Mutating a minibinder against a Tardiphaga DUF2218 protein

The target, a DUF2218 domain-containing protein from Tardiphaga sp.: METPQAHTTRAVIKTAHGSRYLQQLCKHWSHKFETTFDLYEGRVILTIGDVNLSARPDHLVVQLNARTAQDLQTLREVLISHVDRFAFRETLLYDWDL

The starting binder, 80 residues long: SNISLEEQERELNRKYGGEFSLSSYSEKQREIAIEIIEFANDMYEAGLSADEIRANVRDLEGDYEFAVHEELLEEFLRGR

This is the structural model for those sequences.
């Protein structure tokens, strides 16, 4: 069965602070967008697509879903800029699968 | 309720040693303002300068189309 959002990408980010960034990002976006999260998992529904985050002790997983390739690229750029804001102590490497 | 506003102000003043005022903000804006001050404190504890903190706060505020009054952030930065 096809999903309603046909464009996806996933990144693994090596960091010891994934839960911290997940919570900061989700709390930030919860003021404007439908958001659910805890220490380990987060989901945010933005206008251009949705973001799912999973935090483990040594990495953060981000999955992005959008209806178009253009929206996916925009969502990727938005995700990176927002996570990097909170990750001001380190440089994150986003290993995107697409 | 007024208890929520007064408690929020007392908690900021207790945590960060200032005379913070939230009375000009809506309830939703107060939540955002508190998170901005918490973000500023995180940067301060990491050793970022006042100018770096201001720049990062302004960047964060852009997402909301809302900026805390200058007095709030400067109250946090006073003496720091």
């Amino acid at each position: 069965m096809e999903t309603p959002q046909a464009h996806t990408t996933r990144a693994v980010i090596k960091t010891a602070h994934g839960s911290r960034y997940l919570q900061q990002l989700c709390k930030h976006w919860s003021h404007k967008f439908e958001t659910t999260f805890d220490l380990y998992e987060g989901r945010v529904i933005l206008t251009i697509g949705d973001v799912n985050l999973s935090a483990r002790p040594d990495h953060l997983v981000v999955q992005l879903n959008a209806r178009t390739a253009q929206d996916l690229q925009t969502l990727r750029e938005v995700l990176i800029s927002h996570v990097d804001r909170f990750a001001f102590r380190e440089t994150l490497l986003y290993d995107w699968d697409l | 309720s007024n208890i929520s506003l007064e408690e929020q102000e007392r908690e900021l003043n207790r945590k960060y040693g200032g005379e913070f005022s939230l009375s000009s903000y809506s309830e939703k804006q107060r939540e955002i303002a508190i998170e901005i001050i918490e973000f500023a404190n995180d940067m301060y504890e990491a050793g970022l300068s006042a100018d770096e903190i201001r720049a990062n706060v302004r960047d964060l505020e852009g997402d909301y189309e809302f900026a805390v009054h200058e007095e709030l952030l400067e109250e946090f930065l006073r003496g720091r």

The site on the target combined a helical surface bearing His28, His31, His82, Arg85 and Phe86 with a loop bearing Phe88 and Arg89. Binder residues Phe39, Met43, Ala46 and Leu48 gathered around target Phe88, while binder aspartates paired with the two arginines. The binder's Ile32, Glu35, Asp63 and Tyr64 met the target's histidines. Binding was never measured; all structures and outcomes here were computed.

Trial 1. Swapping in p.Asn56Lys gave a stronger predicted binder than the starting design. Asn56, in binder helix 3, had made no lasting contact, whereas the lysine lay against target Phe88. Its long hydrocarbon stem probably reached a ring that asparagine could not. This variant became the working design.

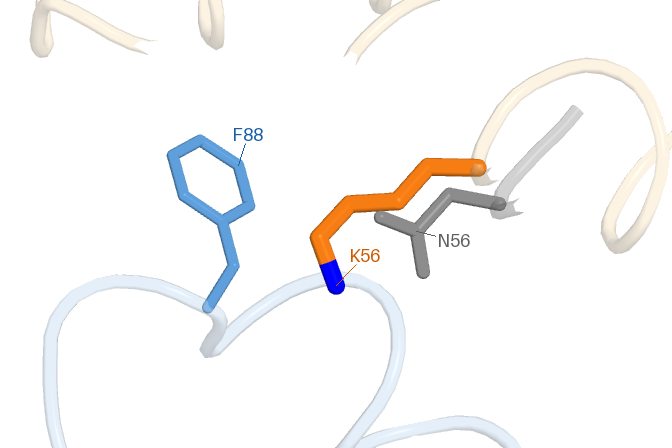
Mutation p.Asn56Lys beside target Phe88, with the old side chain in gray, the new one in orange and the target's residues in blue. These views use one predicted model apiece and draw its polar contacts as dashes; the text counts only contacts that most of the models share.

Trial 2. With p.Met43Val, predicted affinity improved greatly over the working design. Both side chains touched target Phe88 from binder helix 2, and binder Tyr64 gained a contact with target Lys32. Compact, rigid valine may have let the ring settle more snugly than long, flexible methionine did. The mutation was kept.

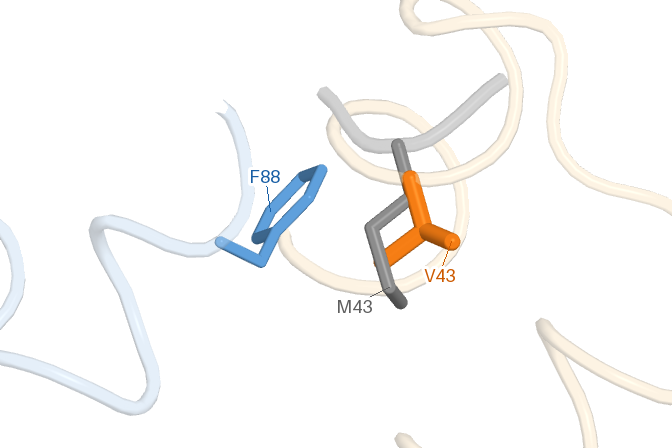
Mutation p.Met43Val beside target Phe88.

Trial 3. The p.Glu61Phe variant's predicted affinity decreased sharply. Glu61, in binder helix 3, had no stable contact to lose, and the variant could not be placed reliably on the target, so contacts did not explain the drop. The mutation was discarded.

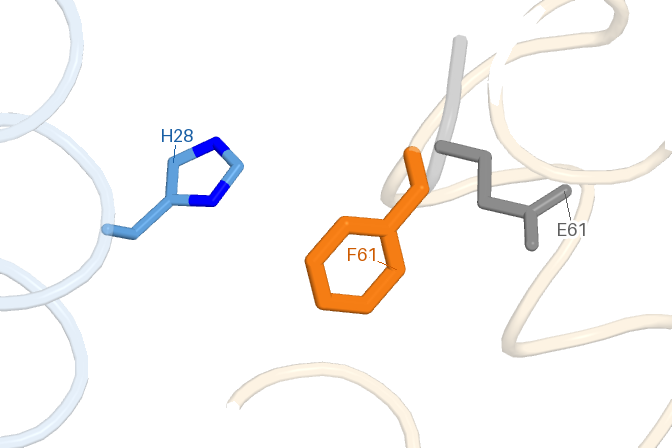
Mutation p.Glu61Phe with target His28.

Trial 4. Under p.Asp42Lys/p.Asp59Glu, modelled binding was much worse, with no dependable bound arrangement. In the working design, Asp42 of binder helix 2 formed salt bridges with target Arg20 and Arg89 and a hydrogen bond with target Gln24, while Asp59 of helix 3 paired with target Arg85. A lysine between two arginines would probably be repelled, although the longer acid at 59 could also have contributed. Neither mutation was kept.

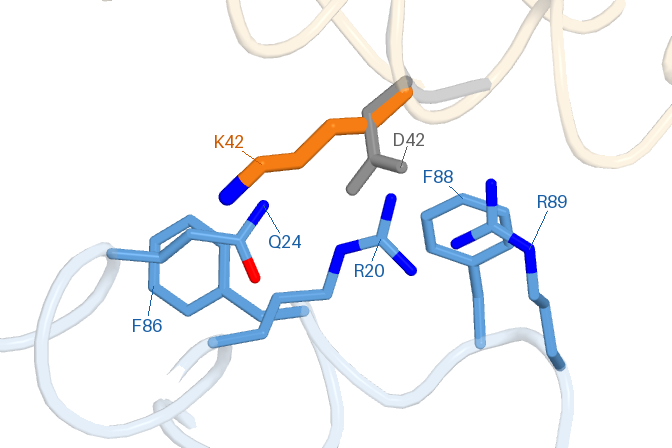
Mutation p.Asp42Lys with target Arg20, Gln24, Phe86, Phe88 and Arg89.

Trial 5. Introducing p.Val43Glu left a far weaker predicted binder, whose position on the target was uncertain. Binder Val43 had offered target Phe88 a nonpolar surface, and burying a carboxylate there would likely strip it of water with little in return. Valine stayed.

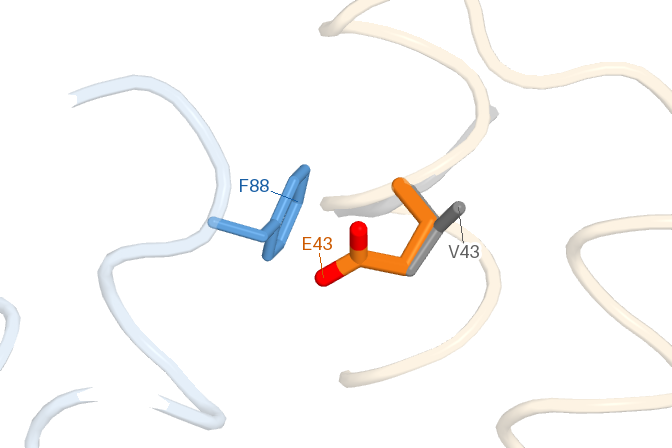
Mutation p.Val43Glu with target Phe88.

Trial 6. For p.Asp59Asn, computed affinity was greatly diminished versus the working design. The salt bridge to target Arg85 became a hydrogen bond, and among other shifts, binder Glu35 traded its contacts with target His28 for one with target Lys27. Asparagine is nearly the same shape as aspartate, which suggested that the charge itself mattered. Aspartate was retained.

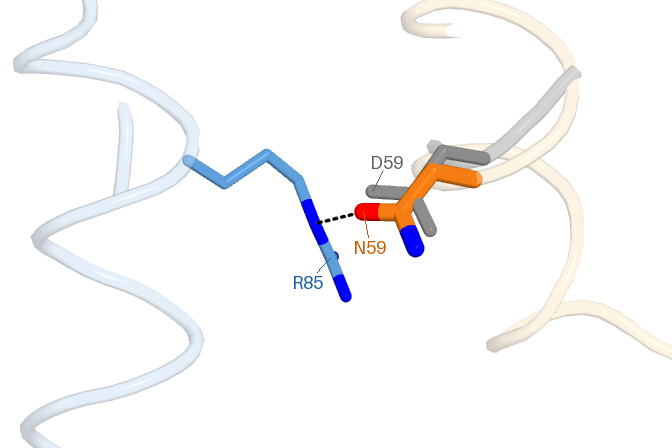
Mutation p.Asp59Asn with target Arg85.

Trial 7. The p.Glu38Lys variant's expected affinity fell steeply, and no convincing complex emerged. Glu38, in binder helix 2, had formed a salt bridge with target Lys27. Reversing its charge presumably turned attraction into repulsion, and the mutation was dropped.

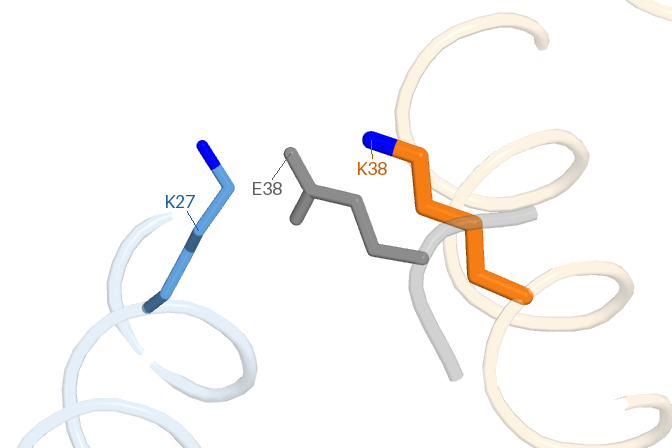
Mutation p.Glu38Lys with target Lys27.

Trial 8. Under p.Glu45Ser/p.Ala46Val, predicted binding was far worse and the binder's placement was unresolved. In binder helix 2, Glu45 had only grazed target Arg89, whereas Ala46 had rested against both that arginine and target Phe88. Valine may have crowded the target loop, and both new residues favor helices less than those they replaced. The effects were not separated, and the pair was set aside.

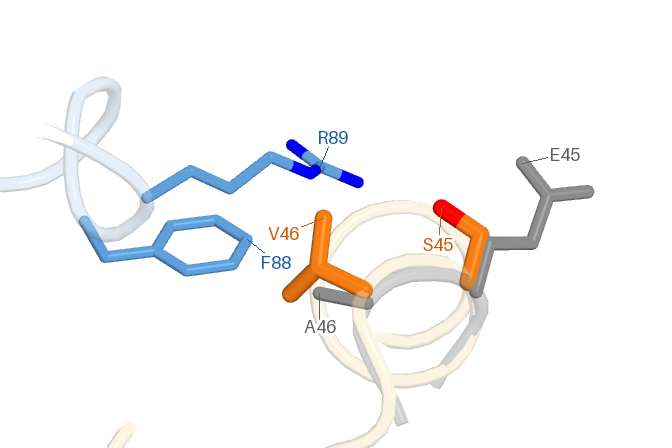
Mutations p.Glu45Ser/p.Ala46Val with target Phe88 and Arg89.

Trial 9. Swapping in p.Ile32Ala produced a weaker predicted binder. This position in binder helix 2 still touched target His31, but a lone methyl group probably covered less of the ring than isoleucine had. Isoleucine remained.

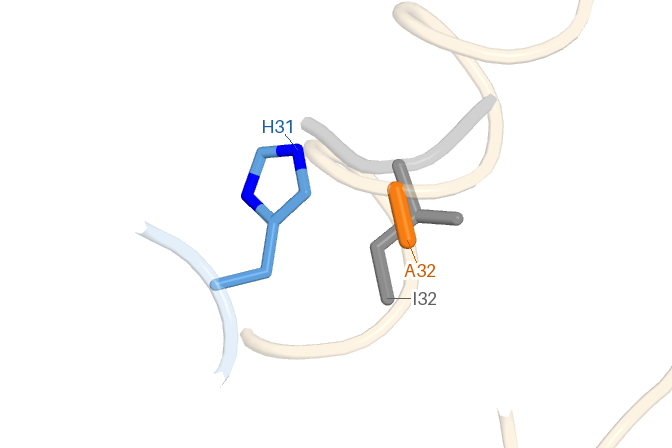
Mutation p.Ile32Ala beside target His31.

Trial 10. With p.Leu48Phe, modelled affinity declined relative to the working design. This binder loop residue still met target Phe88, but binder Lys56 lost touch with that ring, as did binder Tyr64 with target Lys32. The bulkier side chain seemed to displace useful neighbors, and it was not adopted.

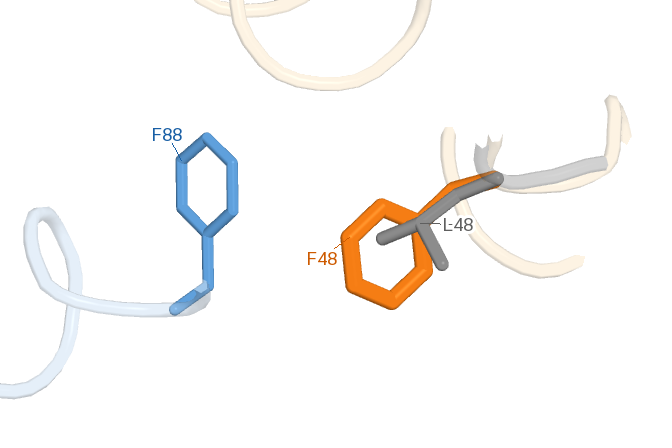
Mutation p.Leu48Phe beside target Phe88.

Trial 11. The p.Ile32Ser/p.Phe39Met variant's computed affinity decreased greatly, leaving no trustworthy model of the complex. Binder Ile32 had leaned on target His31, and Phe39, further along helix 2, on target Phe86 and Phe88. Losing nonpolar bulk at one position, an aromatic ring at the other, or both could account for the result. Both were reverted.

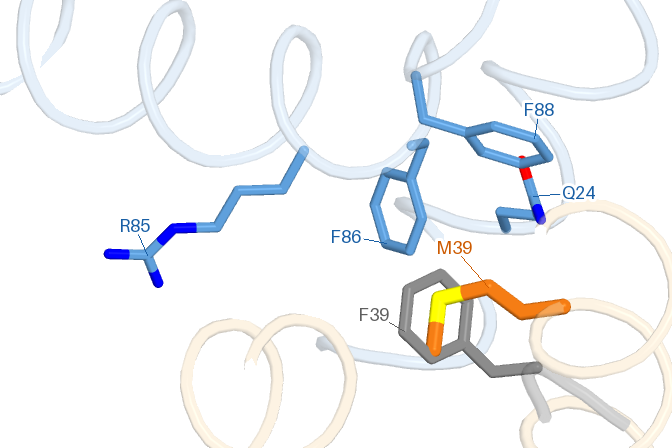
Mutation p.Phe39Met with target Gln24, Arg85, Phe86 and Phe88.

Trial 12. Under p.Asp42Glu/p.Ala46Leu, expected binding was much poorer, and the variant found no clear seat on the target. Binder Asp42 and Ala46 had both contacted target Phe88 and Arg89. Charge was preserved but both side chains grew, which suggested limited room beside this loop without showing which mutation was responsible. The working design was unchanged.

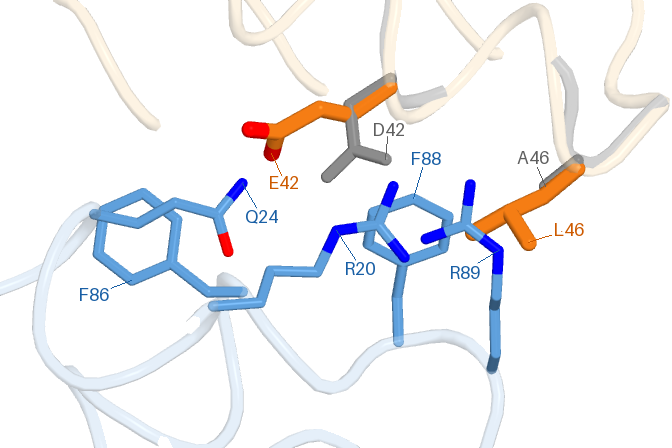
Mutations p.Asp42Glu/p.Ala46Leu with target Arg20, Gln24, Phe86, Phe88 and Arg89.

Trial 13. Introducing p.Glu31Val/p.Leu60Trp yielded a much weaker predicted binder. Position 31, in binder helix 2, merely brushed target His31 before and after. In helix 3, Leu60 had touched target His28, Arg85 and Phe86, and tryptophan kept only the two ring contacts. Binder Glu35 also parted from target His28, and binder Leu48 from target Phe88. The large indole may have wedged the surfaces apart, though it was not tested alone. Neither mutation was carried forward.

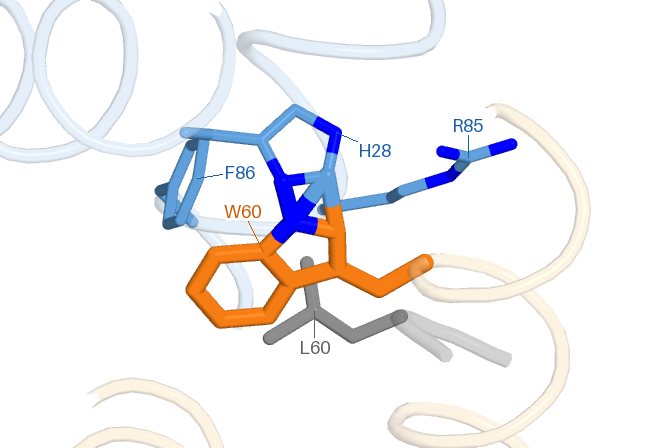
Mutation p.Leu60Trp with target His28, Arg85 and Phe86.

Trial 14. For p.Glu61Phe/p.Tyr64Asp, predicted affinity improved over the working design. Tyr64, in binder helix 4, had hydrogen-bonded to target His28 and lain against target His28, His31 and Lys32. Asp64 made no persistent contact, and binder Asp63 also let go of target His28 and Lys32. Instead, binder Phe61 settled against target His28, and binder Asp59 added packing to its salt bridge with target Arg85. Since Phe61 alone had fared badly in trial 3, it and Tyr64 may have competed for the same space. Asp64 was never tried alone, and both mutations entered the working design.

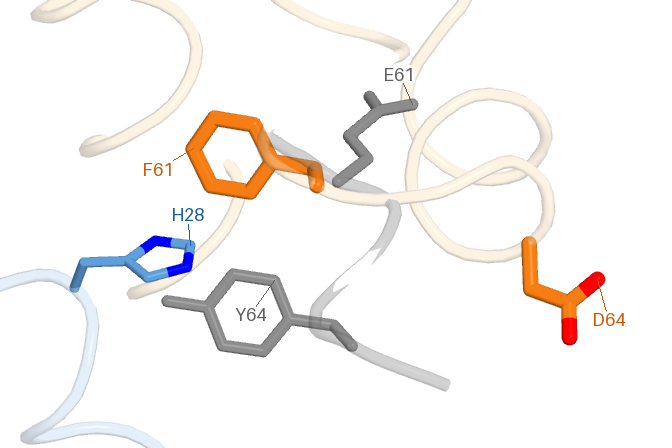
Mutations p.Glu61Phe/p.Tyr64Asp with target His28.

Trial 15. The p.Val43Leu variant's modelled affinity decreased. Leucine still reached target Phe88, but binder Leu48 and Lys56 no longer did, and binder Ala46 lost target Arg89. Like the original methionine, leucine was probably too long for a close fit around the ring. Valine was kept.

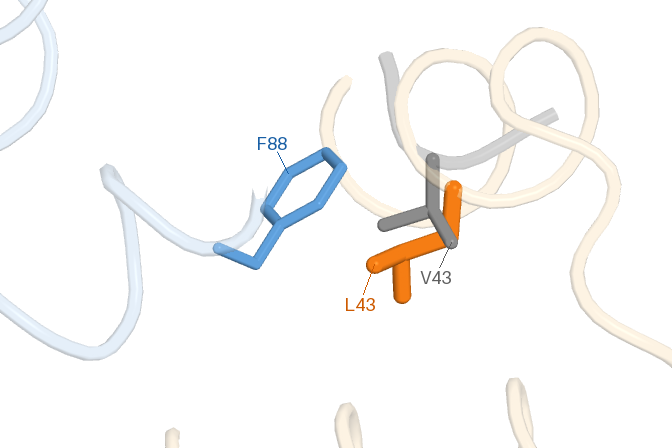
Mutation p.Val43Leu beside target Phe88.

Trial 16. Under p.Asp42Asn/p.Leu60Val, computed binding was far worse, with no reliable docking arrangement. Neutral asparagine could not reproduce binder Asp42's salt bridges to target Arg20 and Arg89, and valine may have fallen short of target His28, Arg85 and Phe86. Either loss could have been responsible, and the pair was rejected.

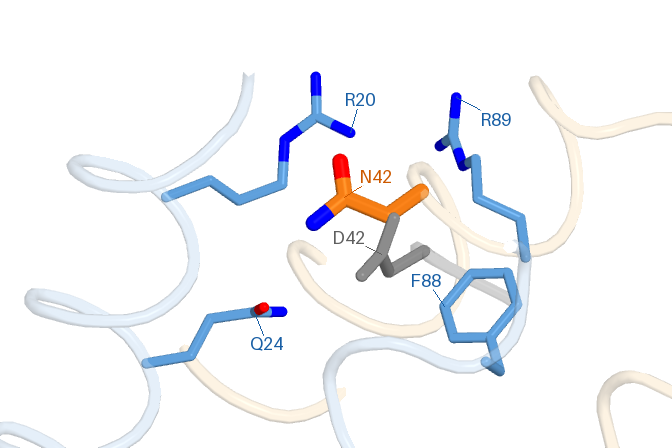
Mutation p.Asp42Asn with target Arg20, Gln24, Phe88 and Arg89.

Trial 17. Swapping in p.Ile32Trp gave a weaker predicted binder. Tryptophan kept isoleucine's contact with target His31 and also reached target His28 and Lys32, so the contacts offered no clear reason for the decline. The mutation was not retained.

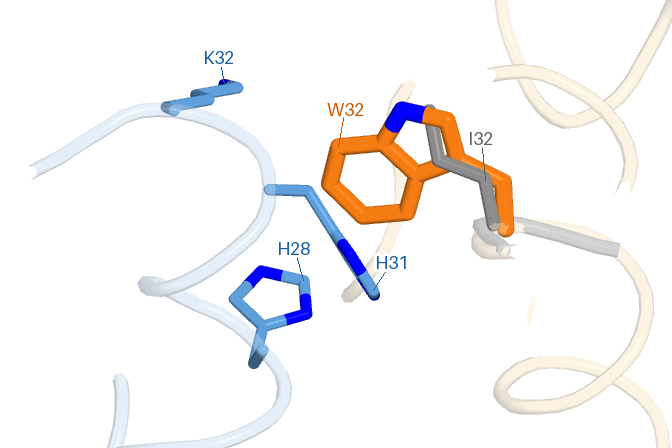
Mutation p.Ile32Trp with target His28, His31 and Lys32.

The best design overall came from trial 14. It carried p.Met43Val/p.Asn56Lys/p.Glu61Phe/p.Tyr64Asp, had a confidently modelled interface, and was predicted to bind far better than the starting design.

Its sequence: SNISLEEQERELNRKYGGEFSLSSYSEKQREIAIEIIEFANDVYEAGLSADEIRAKVRDLFGDDEFAVHEELLEEFLRGR

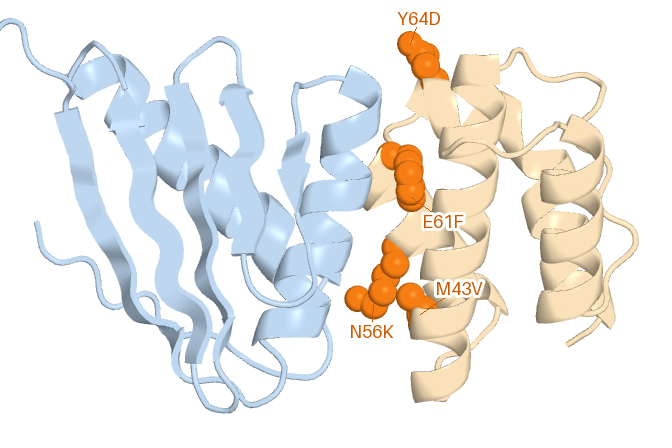
The whole final complex, with the target in pale blue, the binder in pale orange and the side chains that differ from the start as orange spheres.

The predictions favored a close nonpolar fit around target Phe88, built from binder Phe39, Val43, Ala46, Leu48 and probably the stem of Lys56. They also favored acids opposite the target's basic residues: binder Glu38 for Lys27, Asp42 for Arg20 and Arg89, and Asp59 for Arg85. Target His28 and His31 were best served by the binder's medium-sized Ile32 and Leu60, alongside hydrogen bonds from Glu35 and a ring at 61, provided Tyr64 had given way to aspartate. The evidence for binder positions 39, 42, 46 and 60 came only from paired mutations, and Glu35 was never varied. The changes to avoid in the binder were removing or reversing those negative charges, placing an acid at 43, shrinking Ile32, and adding bulk at 32, 43 or 48, and probably at 46 or 60.